The target is a 3'(2'),5'-bisphosphate nucleotidase from Gammaproteobacteria.

Target sequence: MVGVRKQIQVRDARPPLVVISRSHADAELKEYLQQLGEHQTTSIGSSLKFCLVAEGQAQLYPRFGPTNIWDTAAGHAVAAAAGAHVHDWQGKPLDYTPRESFLNPGFRVSIY

Starting minibinder sequence: MSNFLKTIKQFKKAIEGAPDKEFQKAFNEFANSALSVFRAAGGSLSEETRSALIELAIDFSKKTRKRMSQ

All structures and binding effects described here are computed, and however plausible, none has been measured.

## Trial 1: Positions 10 and 26

Gln10Met + Ala26Leu scores below the starting design, which remains the current lead. In the binder's first helix, Gln10 lies against target Tyr96 and hydrogen-bonds to its backbone, while Ala26 in the second helix meets target Trp70. The variant cannot be placed reliably on the target. Methionine cannot make that hydrogen bond and leucine may crowd the tryptophan, so either could be responsible.

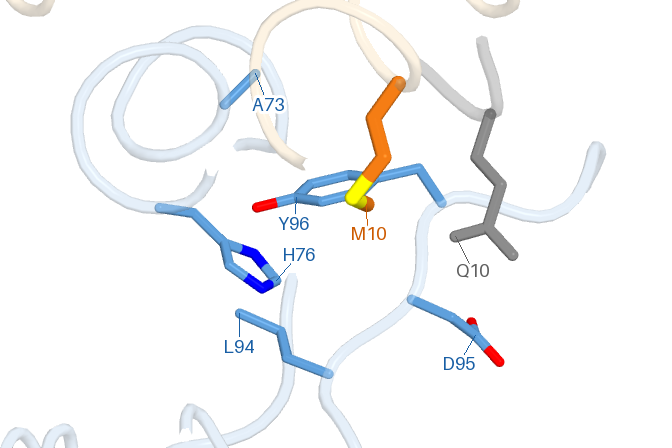
Gln10Met overlaid on the earlier design's pose near target His76, Asp95 and Tyr96, with the old side chain gray, the new one orange and target residues blue. In every panel, a dashed line is a polar contact in that particular model; the text follows the consensus of the predictions, so the two can differ.

## Trial 2: Positions 29 and 44

Glu29Asp + Ser44Asp is predicted to diminish binding and is dropped. Binder Glu29 rests on target Trp70, close to the like charge of target Asp71, and Ser44, in a binder loop, forms a backbone-to-backbone hydrogen bond with target Ile8. No dependable binding mode emerges. Asp29 retains the negative charge on a shorter side chain, and Asp44 may disturb the loop.

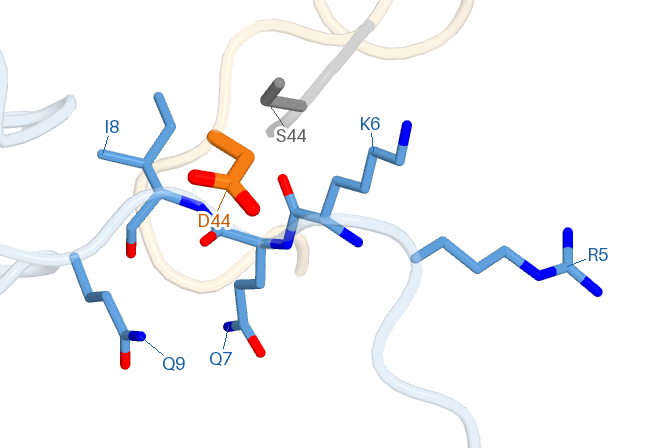
Ser44Asp overlaid on the earlier design's pose beside target Lys6, Gln7 and Ile8.

## Trial 3: Positions 36 and 41

Ser36Leu + Ala41His is a poorer predicted binder than the current lead. Both positions are in the binder's second helix, where Ser36 grazes target Ser47 and Leu48, and Ala41 grazes target Ile8 and Glu55. The variant's placement is uncertain, and such marginal contacts do not explain the loss.

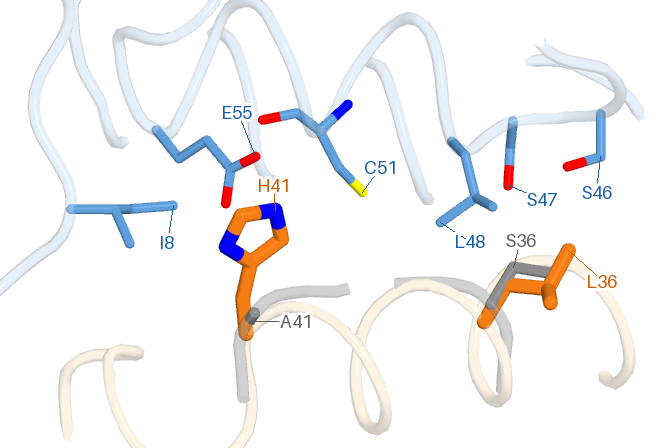
Ala41His and Ser36Leu with target Ile8, Ser47, Leu48 and Glu55.

## Trial 4: Positions 26 and 53

Ala26Arg + Leu53Met is expected to hurt binding and is not kept. Binder Ala26 sits against target Trp70, whereas Leu53, in the third helix, only brushes target Val78. The modelled complex is unreliable. A long, charged arginine may fit poorly where a methyl group met the ring, although the methionine could also contribute.

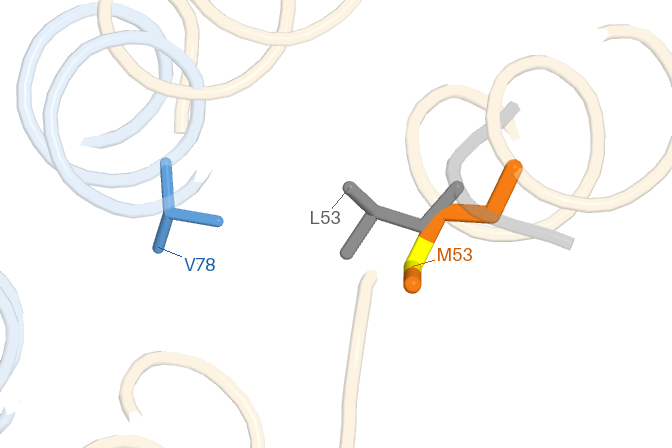
Leu53Met overlaid on the earlier design's pose near target Val78.

## Trial 5: Positions 34 and 53

With Ala34Phe + Leu53Arg, the design is predicted to bind more weakly, so the lead stands. Binder Ala34 and Leu53 make slight contact with target Ala74 and Val78, respectively, and the variant has no well-defined position. Either a bulky ring or a new charge could disrupt this nonpolar region.

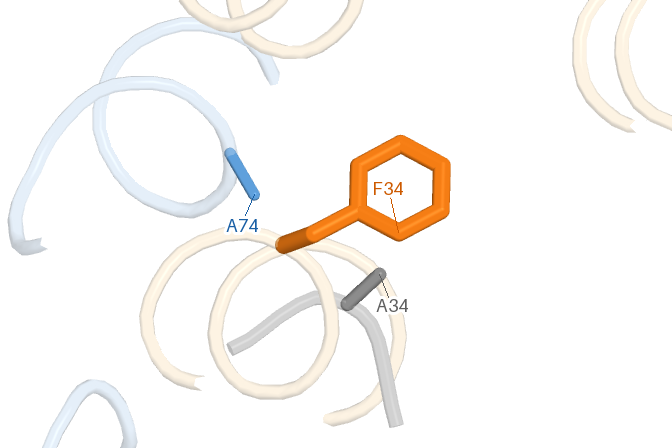
Ala34Phe overlaid on the earlier design's pose near target Ala74.

## Trial 6: Positions 11 and 18

Phe11His + Ala18Thr scores below the current lead and is discarded. Binder Phe11, in the first helix, nestles among target Ile69, Trp70, Ala73 and Tyr96, while Ala18 in the following loop touches target Phe102. The variant does not dock convincingly. The smaller, more polar histidine plausibly suits this hydrophobic patch less well, but its effect is not isolated.

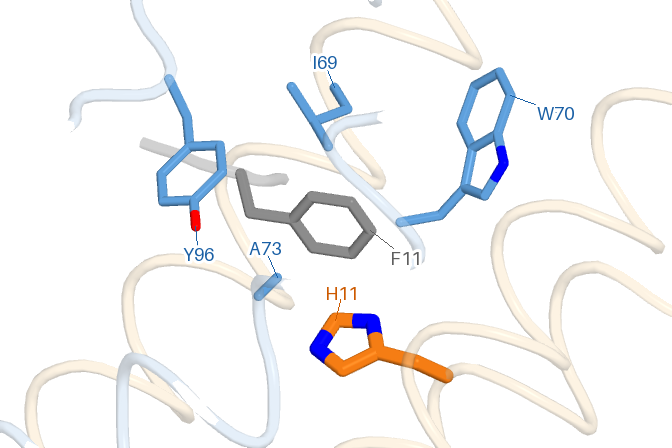
Phe11His overlaid on the earlier design's pose among target Ile69, Trp70, Ala73 and Tyr96.

## Trial 7: Positions 7 and 49

Thr7Ile + Thr49Val is predicted to boost binding and becomes the current lead. In the first helix, Ile7 keeps threonine's contacts with target His76, Ala77 and Tyr96. In the third, Val49 still skims target Val78 and now also target Ala81, and binder Phe4 gains contact with Val78. Both changes replace a hydroxyl-bearing side chain with a hydrocarbon one, which probably suits this largely nonpolar face, though neither can be credited separately.

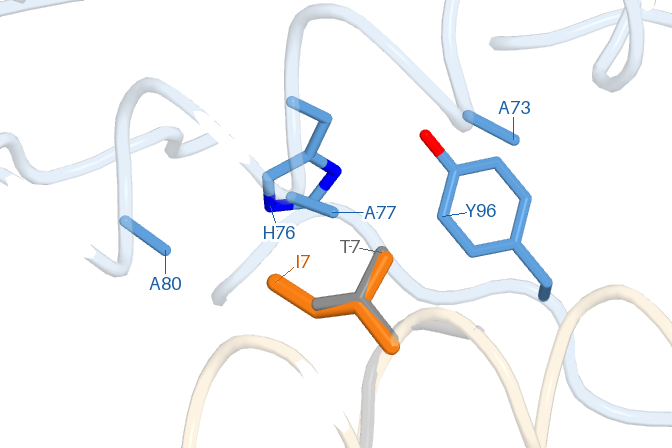
Thr7Ile with target His76, Ala77, Ala80 and Tyr96.

## Trial 8: Positions 18 and 36

Ala18Leu + Ser36His scores about level with the current lead and is not adopted. Binder Leu18 meets target Phe102 as alanine did, and His36 makes fuller contact with target Leu48 than serine did. Binder Lys25, however, loses contact with target Trp70. Both positions appear to accommodate these larger residues without net benefit.

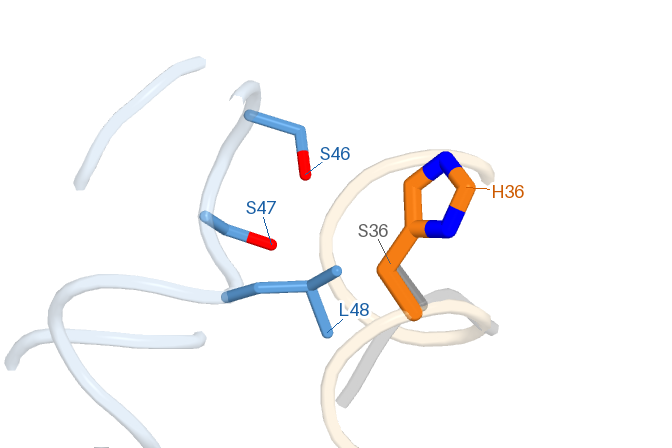
Ser36His beside target Ser46, Ser47 and Leu48.

## Trial 9: Position 26

Ala26Val is predicted to diminish binding sharply, leaving the lead unchanged. The contact between binder Ala26 and target Trp70 gives way to an unresolved complex. Valine adds little bulk, but it branches next to the backbone and favors helices less than alanine. The result suggests a tight fit against the tryptophan.

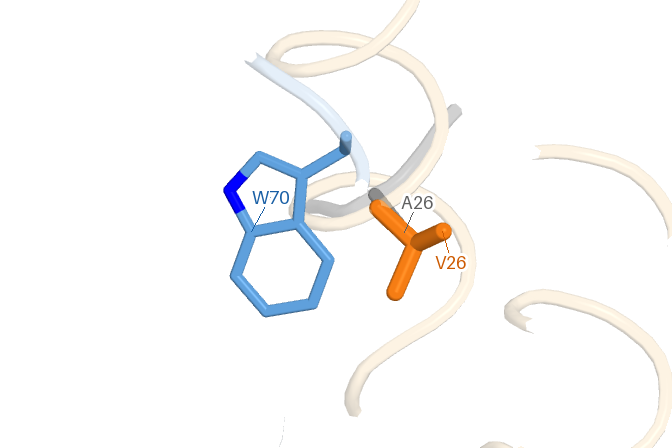
Ala26Val overlaid on the earlier design's pose against target Trp70.

## Trial 10: Positions 7 and 41

Ile7Arg + Ala41Val scores far below the current lead and is dropped. Binder Ile7 covers target His76, Ala77 and Tyr96, whereas Ala41 is only just in reach of target Ile8 and Glu55. No reliable arrangement is found. Burying a charge at position 7 is a likely cost, although Val41 may share the blame.

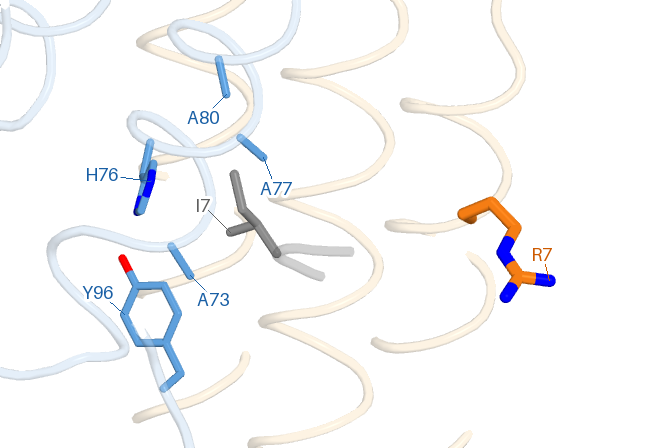
Ile7Arg overlaid on the earlier design's pose near target His76, Ala77 and Tyr96.

## Trial 11: Position 30

Phe30Tyr is a much poorer predicted binder and is not retained. Binder Phe30, in the second helix, lies over target Ala73 and Ala74, but the tyrosine variant cannot be positioned with confidence. The added hydroxyl may find neither room nor a hydrogen-bond partner against these small nonpolar side chains.

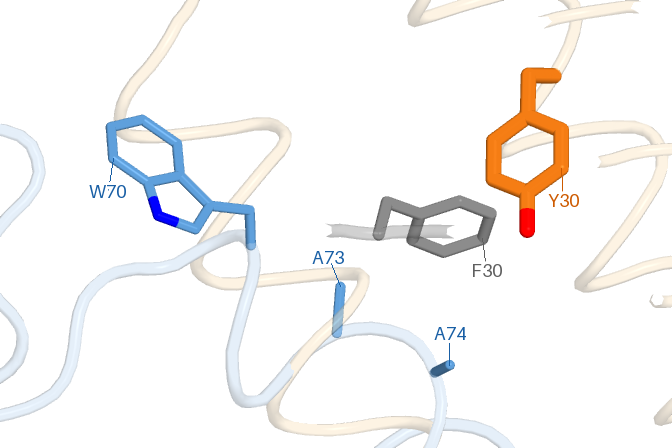
Phe30Tyr overlaid on the earlier design's pose near target Trp70, Ala73 and Ala74.

## Trial 12: Position 26

Ala26Phe is expected to hurt binding severely, and the lead stays. An aromatic ring might in principle stack on target Trp70, which binder Ala26 touches, yet no credible complex forms. Together with the valine result and the paired leucine and arginine changes, this suggests that there is little room beyond a methyl group.

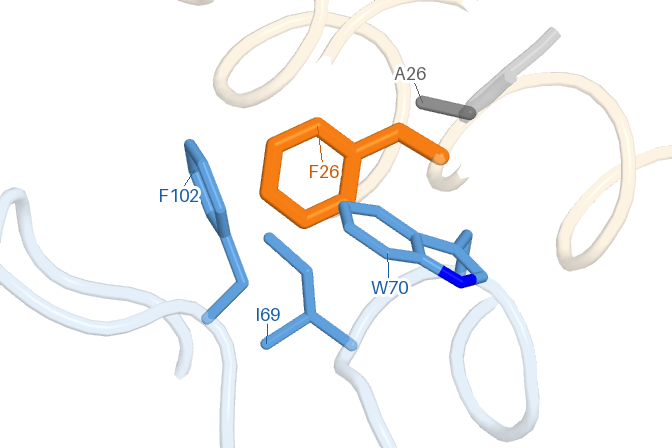
Ala26Phe overlaid on the earlier design's pose near target Ile69, Trp70 and Phe102.

## Trial 13: Position 44

Ser44Gly is predicted to bind more tightly and becomes the current lead. The binder loop keeps its backbone hydrogen bond with target Ile8 while giving up serine's additional packing against that residue. Elsewhere, binder Glu29 gains a hydrogen bond to target Trp70. Glycine permits backbone angles that other residues disfavor, so it may let the loop meet the target with less strain.

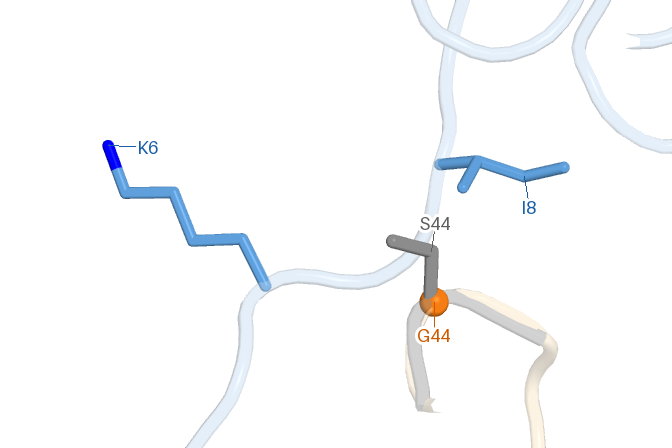
Ser44Gly beside target Lys6 and Ile8.

## Trial 14: Position 14

Ala14Ser scores far below the current lead and is set aside. In the lead, binder Ala14 sits in the first helix in light contact with target Ile69, Tyr96, Pro98 and Phe102. The variant's binding mode is uncertain, and those contacts do not explain so large an effect from one hydroxyl.

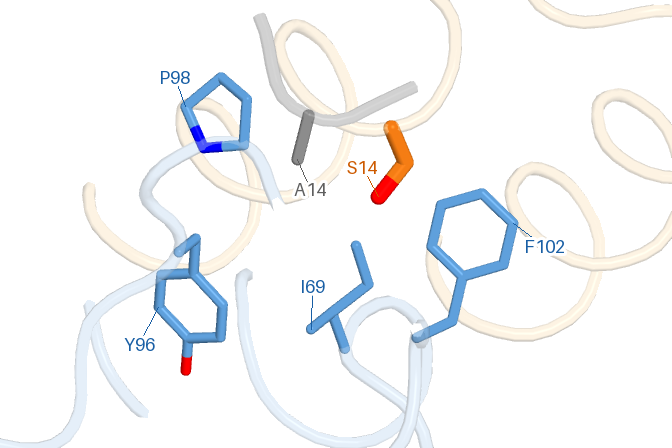
Ala14Ser overlaid on the earlier design's pose among target Ile69, Tyr96, Pro98 and Phe102.

## Trial 15: Positions 14 and 36

For Ala14Ser + Ser36Glu, predicted binding is much weaker, and the lead is unchanged. Binder Ala14 has the same light contacts, and Ser36 brushes target Ser46 and Ser47. Again the complex is poorly defined. Since Ala14Ser alone causes a large loss in this lead, the trial shows only that Glu36 does not rescue it.

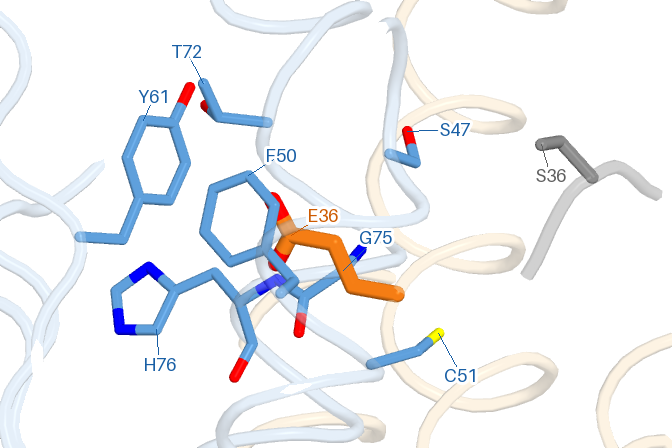
Ser36Glu overlaid on the earlier design's pose near target Ser47, Phe50 and Cys51.

## Trial 16: Positions 11 and 44

Phe11Tyr + Gly44Ser is a poorer predicted binder and is not kept. Binder Tyr11 preserves the contacts with target Ile69, Trp70 and Ala73, and Ser44 keeps the backbone bond to target Ile8 while leaning on it again. Binder Ala14 and Glu22 gain packing with target Tyr96 and Phe102, respectively, but binder Glu29 loses its hydrogen bond to Trp70. Undoing the favorable glycine change could account for the decline, so the tyrosine's own effect is unclear.

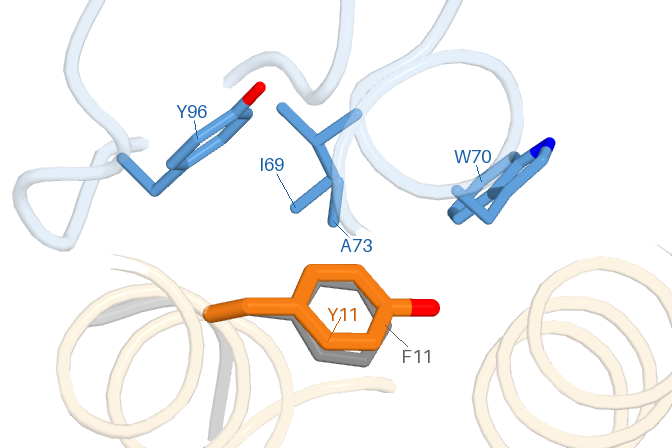
Phe11Tyr among target Ile69, Trp70, Ala73 and Tyr96.

## Trial 17: Position 33

Ser33Asn is predicted to diminish binding greatly and is discarded. Binder Ser33, in the second helix, hydrogen-bonds to target Ser47, whereas the variant has no trustworthy placement. Asparagine can also form hydrogen bonds, but its larger amide probably cannot match the short reach of serine in this space.

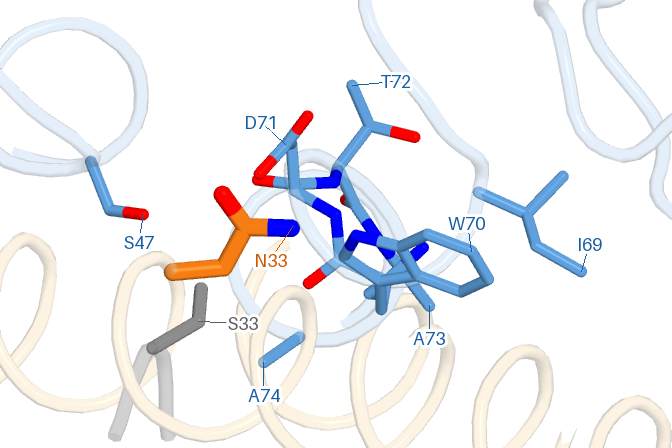
Ser33Asn overlaid on the earlier design's pose near target Ser47, Trp70 and Asp71.

## Trial 18: Positions 30 and 53

Phe30Leu + Leu53Arg scores far below the current lead, which is retained. Binder Leu30 still reaches target Ala74 but loses Ala73. Arg53 makes no consistent contact where leucine grazed target Val78, and the hydrogen bond from binder Glu29 to target Trp70 disappears. Reduced nonpolar coverage is a plausible cause, though the two changes cannot be separated.

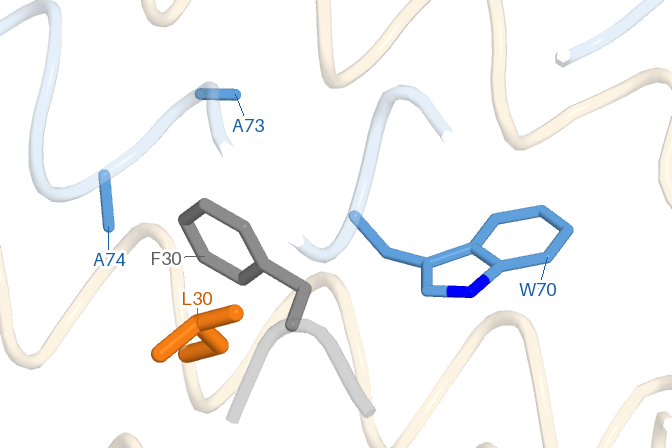
Phe30Leu with target Trp70, Ala73 and Ala74.

## Trial 19: Positions 14 and 29

Ala14Ser + Glu29Ser is expected to help binding and becomes the current lead. Binder Ser14 replaces alanine's light contacts with a hydrogen bond to the backbone of target Tyr96. Ser29 stays against target Trp70 and trades glutamate's hydrogen bond with it for one to target Asp71, removing the like-charge pairing. Binder Ser33 gains a bond to the Asp71 backbone, and binder Leu53 now contacts target Ala74.

Ala14Ser alone scores far below the same lead, so its effect evidently depends on context. Relieving the repulsion may let the binder settle where Ser14 finds a partner, but Glu29Ser is not tested alone.

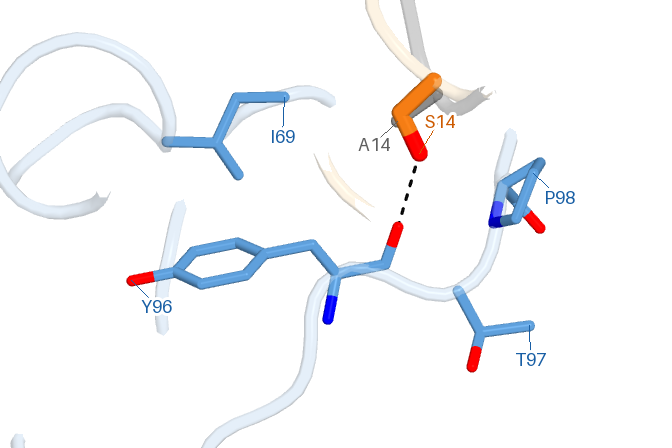
Ala14Ser with target Ile69, Tyr96, Thr97 and Pro98.

## Final design

The best design carries Thr7Ile + Ala14Ser + Glu29Ser + Ser44Gly + Thr49Val. It scores far above the starting design, and its interface is predicted with confidence.

Final sequence: MSNFLKIIKQFKKSIEGAPDKEFQKAFNSFANSALSVFRAAGGGLSEEVRSALIELAIDFSKKTRKRMSQ

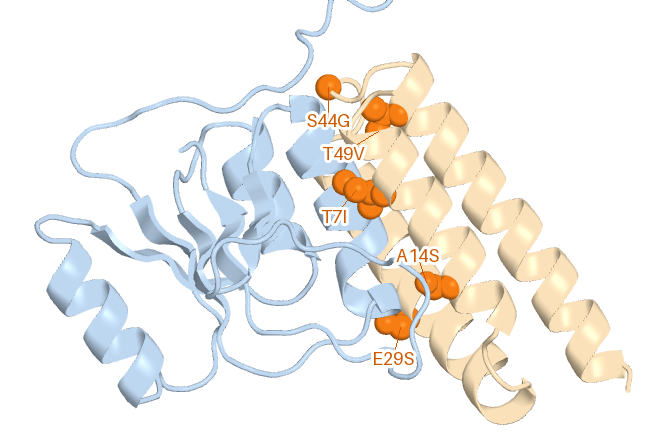
The whole final complex, with the target pale blue, the binder pale orange and side chains that differ from the start as orange spheres.

## What the predictions favor

The predictions favor a nonpolar binder face over the target's helical stretch from Ile69 to Ala81. Binder Phe4, Ile7, Ile8 and Val37 cover the area around target Ala77 and Val78, and Phe11 meets target Ile69, Trp70 and Ala73. Phenylalanine is the best-scoring residue tried at binder position 30, although its contacts are less evident in the final model. Position 26 calls for a residue as small as alanine against target Trp70.

Around this face, the favored design places neutral hydrogen-bonding groups. Binder Gln10 and Ser14 engage the backbone of target Tyr96, Ser29 engages target Asp71, and Ser33 reaches target Ser47 and the Asp71 backbone. Glycine is preferred at binder position 44, where the backbone pairs with target Ile8.

The clearest changes to avoid are a larger residue at position 26, tyrosine at 30, asparagine at 33, and serine at 14 while Glu29 remains. Paired changes also argue, less firmly, against arginine at 7 or 53, histidine at 11, and a negative charge beside target Asp71.